User: What chemical problem does this site on the GGDEF domain-containing protein from Thiolapillus sp. pose for a nanobody?

Model: Its helices, strands and loops mix nonpolar patches with acidic and basic side chains, so a binder must cover the former while accommodating both kinds of charge. All the complexes here are models, and the binding outcomes are predicted from them, not measured.

User: Here are the sequences, each numbered sequentially along its chain.

Target: LWRKARRESSHFRHLSQTDPLTGLYNHAYCYSLAEEEFHRCMRRKQPFVVVVADIDWFKRVNDTYGHAAGDKVLQAIAGVLQKHLGKVGIAGRTGGEEFTCFLPETDLETAIAIVRNCRNDIQPVIDFGKKIGVTLSYGLAVSHGEYKALDILVREADEALYEAKNQGRNQIITHNDVNIRKKA

Starting nanobody: QVQLVESGGGLVQAGGSLRLSCAASGFTLYNYYAGWYRQAPGKEREFVAAIYGSEGITYYADSVKGRFTISRDNAKNTVYLQMNSLKPEDTAVYYCAVKRKDPGRPVEFRRYWGQGTQVTVSS

This is the structural model for those sequences.
Amino acid sequence: LWRKARRESSHFRHLSQTDPLTGLYNHAYCYSLAEEEFHRCMRRKQPFVVVVADIDWFKRVNDTYGHAAGDKVLQAIAGVLQKHLGKVGIAGRTGGEEFTCFLPETDLETAIAIVRNCRNDIQPVIDFGKKIGVTLSYGLAVSHGEYKALDILVREADEALYEAKNQGRNQIITHNDVNIRKKA
Amino acid sequence: QVQLVESGGGLVQAGGSLRLSCAASGFTLYNYYAGWYRQAPGKEREFVAAIYGSEGITYYADSVKGRFTISRDNAKNTVYLQMNSLKPEDTAVYYCAVKRKDPGRPVEFRRYWGQGTQVTVSS
């Protein structure tokens, strides 16, 4: 009875913590973990990076190949993000086609190098013999303690992501890099 | 107690090579992030290269790509930075860093630093 109750509690915790399609953290749990690590980083004056990524033209994938193919694309993307980001940070699916990753104690240059490898590691998804090529757009922001709330840093990463989409998609834009260059 | 000891620094002429080593004790490097950073006089510490995961995935700063190679020897619990085609602007104190996830916590990625080793590249 005790072992059965423990397994059932662990199973429900997993479902409340992870996205069932991709196995990444779900939106709520991802942000809960990120809030804790963000405050630790700010107290210790350590860098903290937010990466927001969105699948380019994902509606077109669903419309052309069907939702089952779209689900395979989501799973493949999540696998690449987990491989590169999930061991050095917190990776979650935070929207239908949106992923958010939080990198505690990580400087911007390191985060950019990791995200470039994610971008290069994304391969076409094979569905019924067809190759489905996909790309993501990425927005990054970093803080060393100059922000008091995580939602501000996430907003900056979202603004960078929006700019990546407006500039033609399939690219990596950082909020802080643009600001640093303009101030030089 | 996590401890990192860098070695292999020194004085070298431009175009030369050096190999840095970072020996870890107090934990096993296997499956964890390990990286090299550098700090030149009057500048902020900057990322150079990293290796992580059981697959040994590597990452490089643009300024060193093609010239530097990071590698890991799990049997010796050591991370290496092979530096070729050295330039005077590579002159810096080089630091080894690792990130560790504490057992029993879902996330906690504290970075640990070594003492640094001086690399000086003369023209």

Each step makes substitutions in the template, the best nanobody so far. What does p.Arg111Tyr in CDR3 do?

Model: It is predicted to weaken binding. Binder Arg111 forms a salt bridge with target Asp107 and hydrogen bonds with target Glu105. Neutral tyrosine probably suits this acidic loop less well, though the variant cannot be placed reliably.

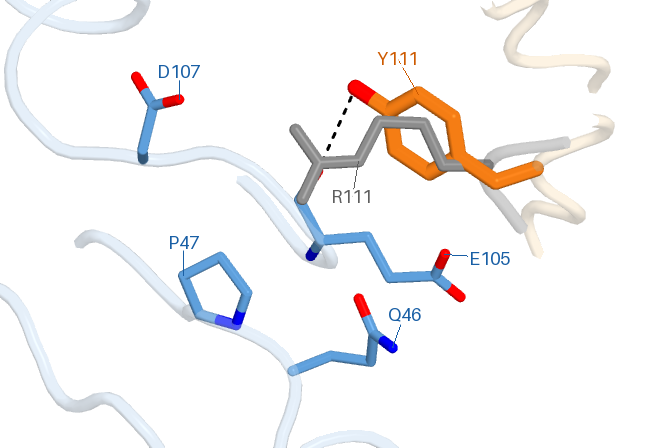
The p.Arg111Tyr substitution near target Glu105 and Asp107, with the old side chain gray, the new one orange and target residues blue. In every panel, a dashed line is a polar contact in that particular model; the text follows the consensus of the predictions, so the two can differ.

User: And p.Gly53Ala + p.Tyr59Asn + p.Arg111Lys?

Model: Weaker binding is predicted. In CDR2, binder Gly53 only grazes target Lys87, while binder Tyr59 hydrogen-bonds to target His84 and lies against Ala113, Ile114 and Asn117. Asparagine offers less surface, and lysine keeps arginine's charge with fewer hydrogen-bond donors. The pose is uncertain, and no single substitution can be blamed.

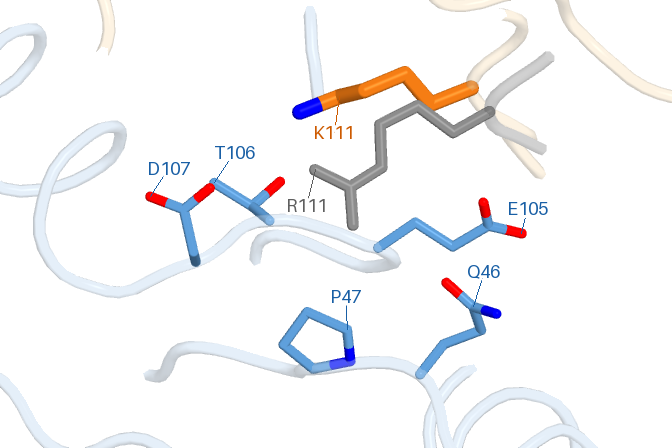
The p.Arg111Lys substitution near target Glu105, Thr106 and Asp107.

User: What about p.Phe109Tyr in CDR3?

Model: This is predicted to weaken binding. Binder Phe109 rests on target Val88, Gly89 and Pro104. An added hydroxyl may be hard to accommodate on that nonpolar patch, but there is no dependable pose to confirm it.

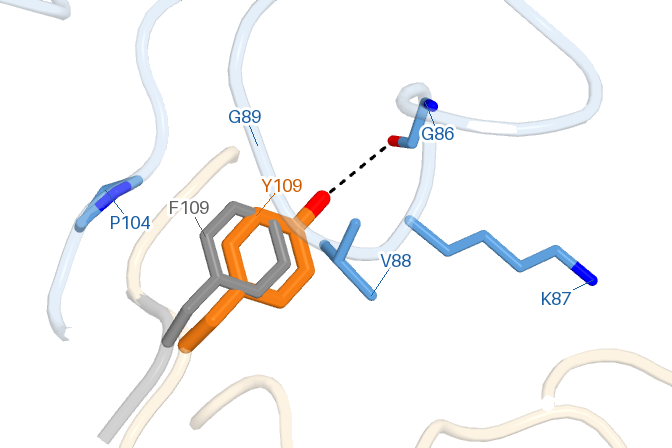
The p.Phe109Tyr substitution near target Val88, Gly89 and Pro104.

User: Next door, p.Glu108Arg?

Model: It is predicted to strengthen binding and enters the template. Binder Glu108 has no lasting contact, whereas arginine forms salt bridges with target Glu36 and Glu37. These plausibly outweigh its closeness to positive target Arg40. Other contacts also adjust, with binder Val107 reaching target Tyr25 and binder Pro106 leaving target Leu33.

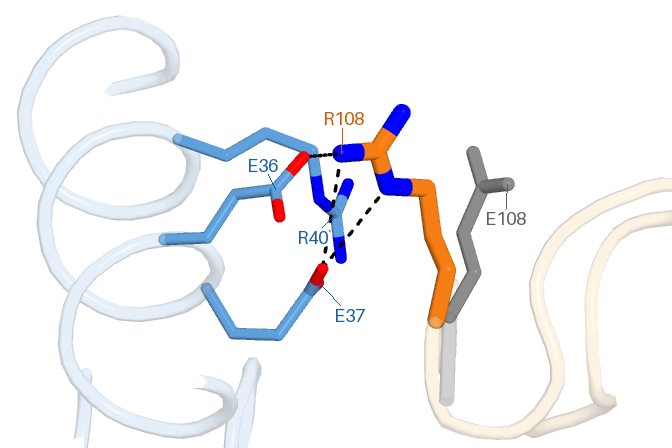
The p.Glu108Arg substitution near target Glu36, Glu37 and Arg40.

User: How does p.Lys99Tyr + p.Phe109Glu + p.Arg111Asn fare?

Model: The prediction is much weaker binding. In the template, binder Lys99 hydrogen-bonds to target Thr106 and the backbone of Val88 and Pro104. This CDR3 trio replaces that lysine, swaps a ring for an acid at the nonpolar patch, and removes the positive partner of target Asp107. Any of these could contribute, and no trustworthy pose emerges.

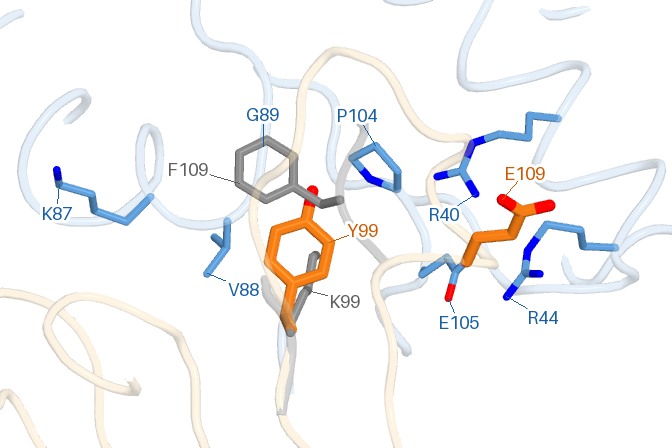
The p.Lys99Tyr and p.Phe109Glu substitutions, overlaid on the earlier design's pose, near target Val88, Gly89 and Pro104.

User: What does p.Phe109Val do?

Model: Binding is predicted to weaken. Binder Phe109 here covers target Lys87, Val88 and Gly89. Valine is also nonpolar but probably too short to span them, although its placement is unresolved.

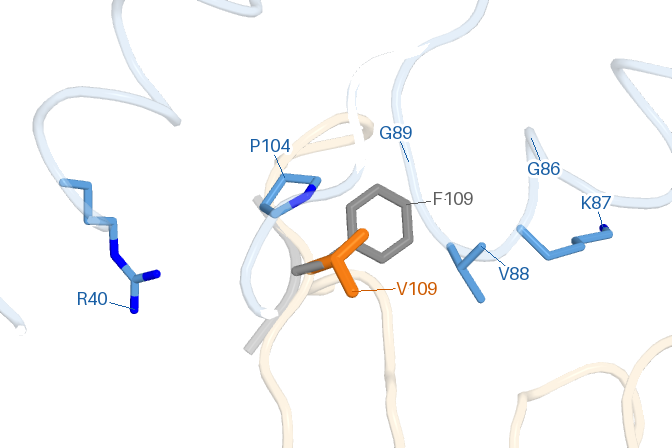
The p.Phe109Val substitution near target Lys87, Val88 and Gly89.

User: And p.Tyr33Lys + p.Tyr52Ala + p.Val107Leu, one in each CDR?

Model: Together they are predicted to weaken binding greatly. Binder Tyr33 touches target Val88 and Thr110, binder Tyr52 meets target His84, Ile114 and Asn117, and binder Val107 contacts target Tyr25, Leu33 and Ile90. A charge beside Val88 or lost CDR2 surface could be costly, but the pose is unreliable and the effects are inseparable.

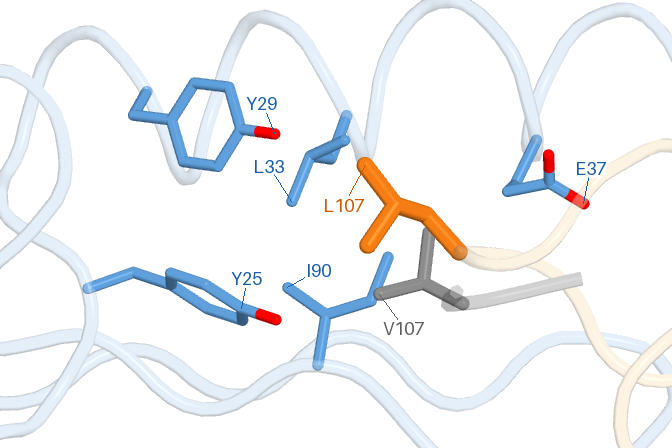
The p.Val107Leu substitution, overlaid on the earlier design's pose, near target Tyr25, Leu33 and Ile90.

User: What about p.Arg110Asn in CDR3?

Model: Predicted binding is about the same, so the template stays. Binder Arg110 lies against the like-charged target Arg44, while asparagine hydrogen-bonds to target Arg40. That looks helpful, but lost packing, including binder Lys99 against target Val88, may offset it.

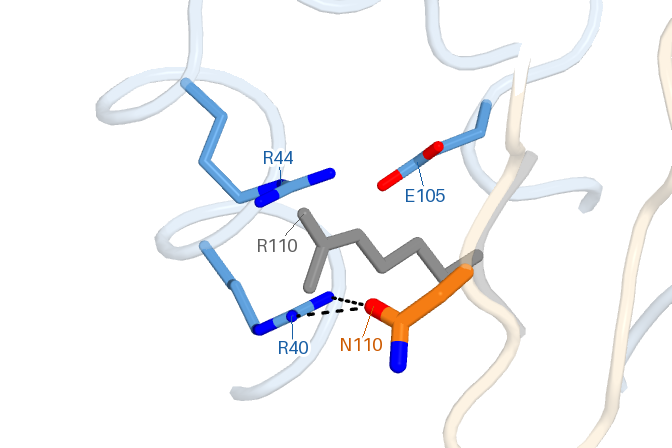
The p.Arg110Asn substitution near target Arg40 and Arg44.

User: How about p.Tyr52Leu + p.Arg105Pro + p.Pro106Gly?

Model: These are predicted to strengthen binding greatly, and all three carry forward. Binder Leu52 still touches target His84 but lacks tyrosine's hydrogen bonds. Binder Arg105's salt bridge to target Glu36 goes, and neither Pro105 nor Gly106 holds a steady contact. Even binder Arg108 loses its salt bridges, while binder Phe109 gains contact with target Pro104 and a backbone hydrogen bond to target Glu37.

Moving the proline and adding a flexible glycine may let CDR3 settle better. Still, the contacts do not readily explain the gain, and no one substitution can take the credit.

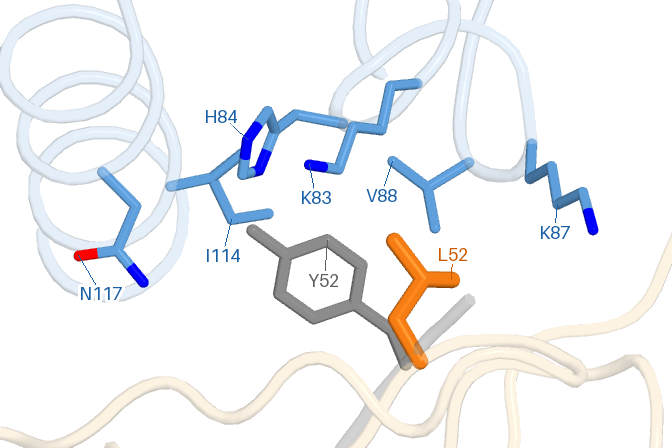
The p.Tyr52Leu substitution near target His84, Ile114 and Asn117.

User: What does p.Phe109Val do in this template?

Model: It is predicted to weaken binding sharply. Valine keeps contact with target Pro104 but loses Lys87, Val88 and Gly89, and its backbone hydrogen bond switches from target Glu37 to Arg40. The ring's reach appears to matter.

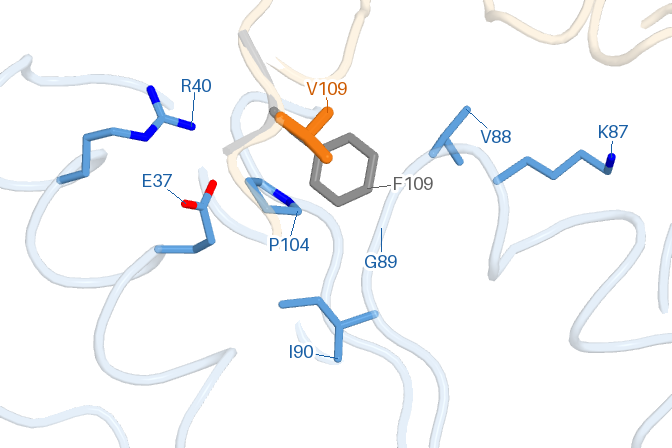
The p.Phe109Val substitution near target Val88, Gly89 and Pro104.

User: And p.Tyr33Leu in CDR1?

Model: Much stronger binding is predicted, making this the template. Binder Tyr33 contacts target Val88 and Thr110, while leucine touches only Val88. A smaller, wholly nonpolar side chain may fit that valine more comfortably, though the contacts alone do not account for so large a gain.

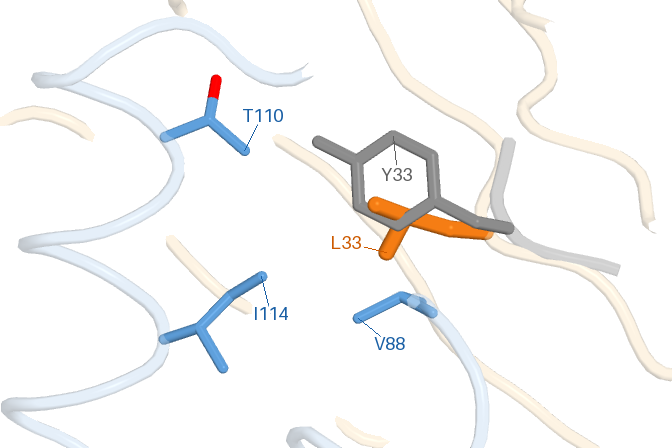
The p.Tyr33Leu substitution near target Val88, Thr110 and Ile114.

User: With that leucine present, what about p.Phe109Val?

Model: The predicted result is again weaker binding. Valine retains target Pro104 but gives up Val88, Gly89 and the backbone hydrogen bond to Glu37. The CDR1 leucine apparently cannot make up for the missing ring.

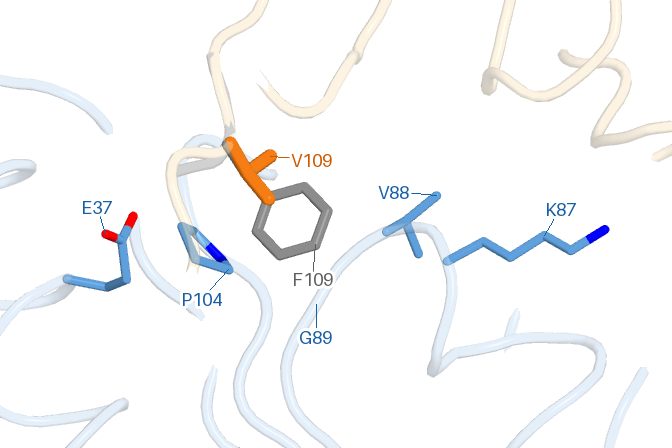
The p.Phe109Val substitution near target Glu37, Val88, Gly89 and Pro104.

User: How does p.Val107Arg in CDR3 fare?

Model: Binding is predicted to stay about level, and the template keeps valine. Arginine preserves the contacts with target Leu33 and Ile90, presumably through its hydrocarbon stem, while also touching target Glu37 and hydrogen-bonding to Tyr25. The cost of restraining and partly burying a long, charged side chain may cancel those additions.

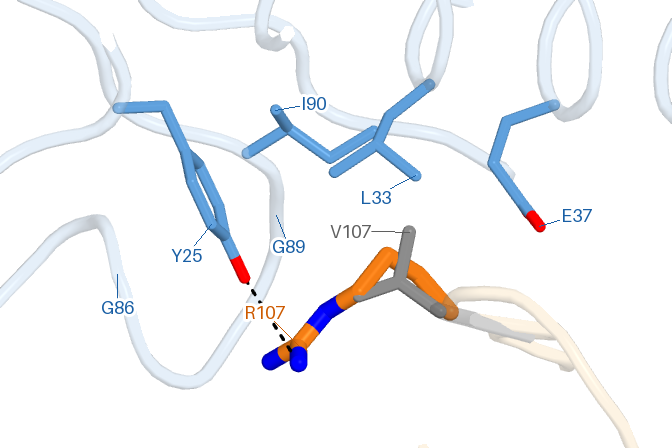
The p.Val107Arg substitution near target Tyr25, Leu33, Glu37 and Ile90.

User: And p.Arg100Ile, also in CDR3?

Model: No appreciable change in binding is predicted, so it is not kept. Neither side chain contacts the target consistently, which probably explains the indifference.

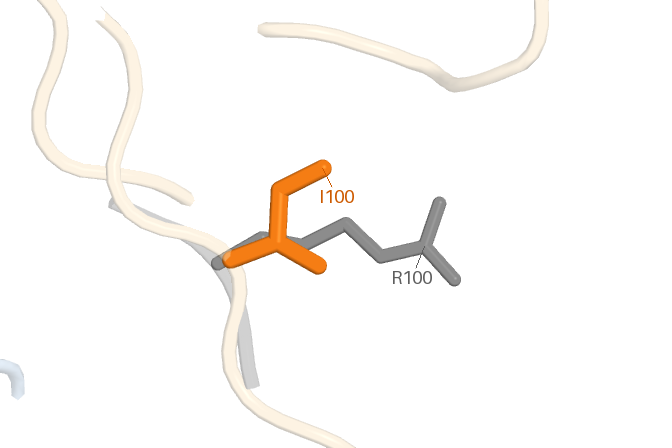
The p.Arg100Ile substitution, with no target residue near enough to draw.

User: What about p.Tyr59Ser + p.Val107Leu + p.Phe109Leu?

Model: This combination is predicted to weaken binding greatly. The nanobody shifts, and binder Ser59 meets target Glu109 and Thr110 instead of tyrosine's partners His84, Ala113, Ile114 and Asn117. Binder Leu107 keeps target Ile90 but leaves Leu33, and binder Leu109 keeps target Val88 and Gly89 but leaves Pro104. Binder framework residues Tyr37 and Phe47 each lose a hydrogen bond. Removing two rings may unseat the interface, though this step cannot divide the blame.

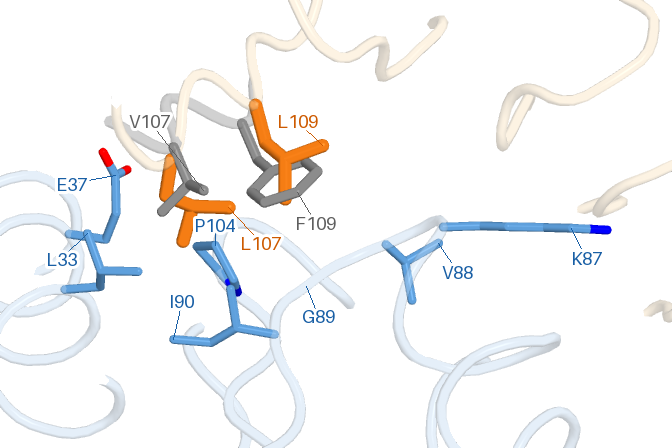
The p.Phe109Leu and p.Val107Leu substitutions near target Leu33, Val88, Ile90 and Pro104.

User: Which design comes out best overall?

Model: The one carrying p.Tyr33Leu + p.Tyr52Leu + p.Arg105Pro + p.Pro106Gly + p.Glu108Arg. Its interface is confidently modeled, and it is predicted to bind far more strongly than the starting nanobody.

Final sequence: QVQLVESGGGLVQAGGSLRLSCAASGFTLYNYLAGWYRQAPGKEREFVAAILGSEGITYYADSVKGRFTISRDNAKNTVYLQMNSLKPEDTAVYYCAVKRKDPGPGVRFRRYWGQGTQVTVSS

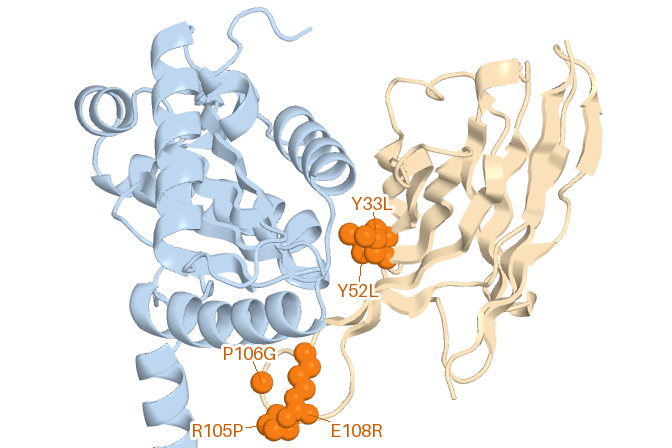
The whole final complex, with the target pale blue, the binder pale orange and side chains that differ from the start as orange spheres.

User: So what does this target want from a binder?

Model: The predictions favor nonpolar cover for target Val88, Gly89 and Pro104, supplied by phenylalanine at binder position 109, with leucine at 33 beside Val88. They also favor binder Arg111 against the acidic Glu105–Asp107 loop of the target.

The best model keeps binder Lys99 bonded to the target backbone and binder Tyr59 across target His84, Ala113 and Ile114, though neither is varied alone. In the binder framework, Tyr37 hydrogen-bonds to target Asp107 and Thr110, Phe47 lies against target Ala113, and Asp62 pairs with target Arg116.

Arginine is favored over glutamate at binder position 108, although its salt bridges do not persist, and binder Leu52, Pro105 and Gly106 are supported only as a set. Binder positions 100, 107 and 110 tolerate isoleucine, arginine and asparagine, respectively. The predictions argue against shrinking binder Phe109, adding a hydroxyl to it, or trading binder Arg111 for tyrosine.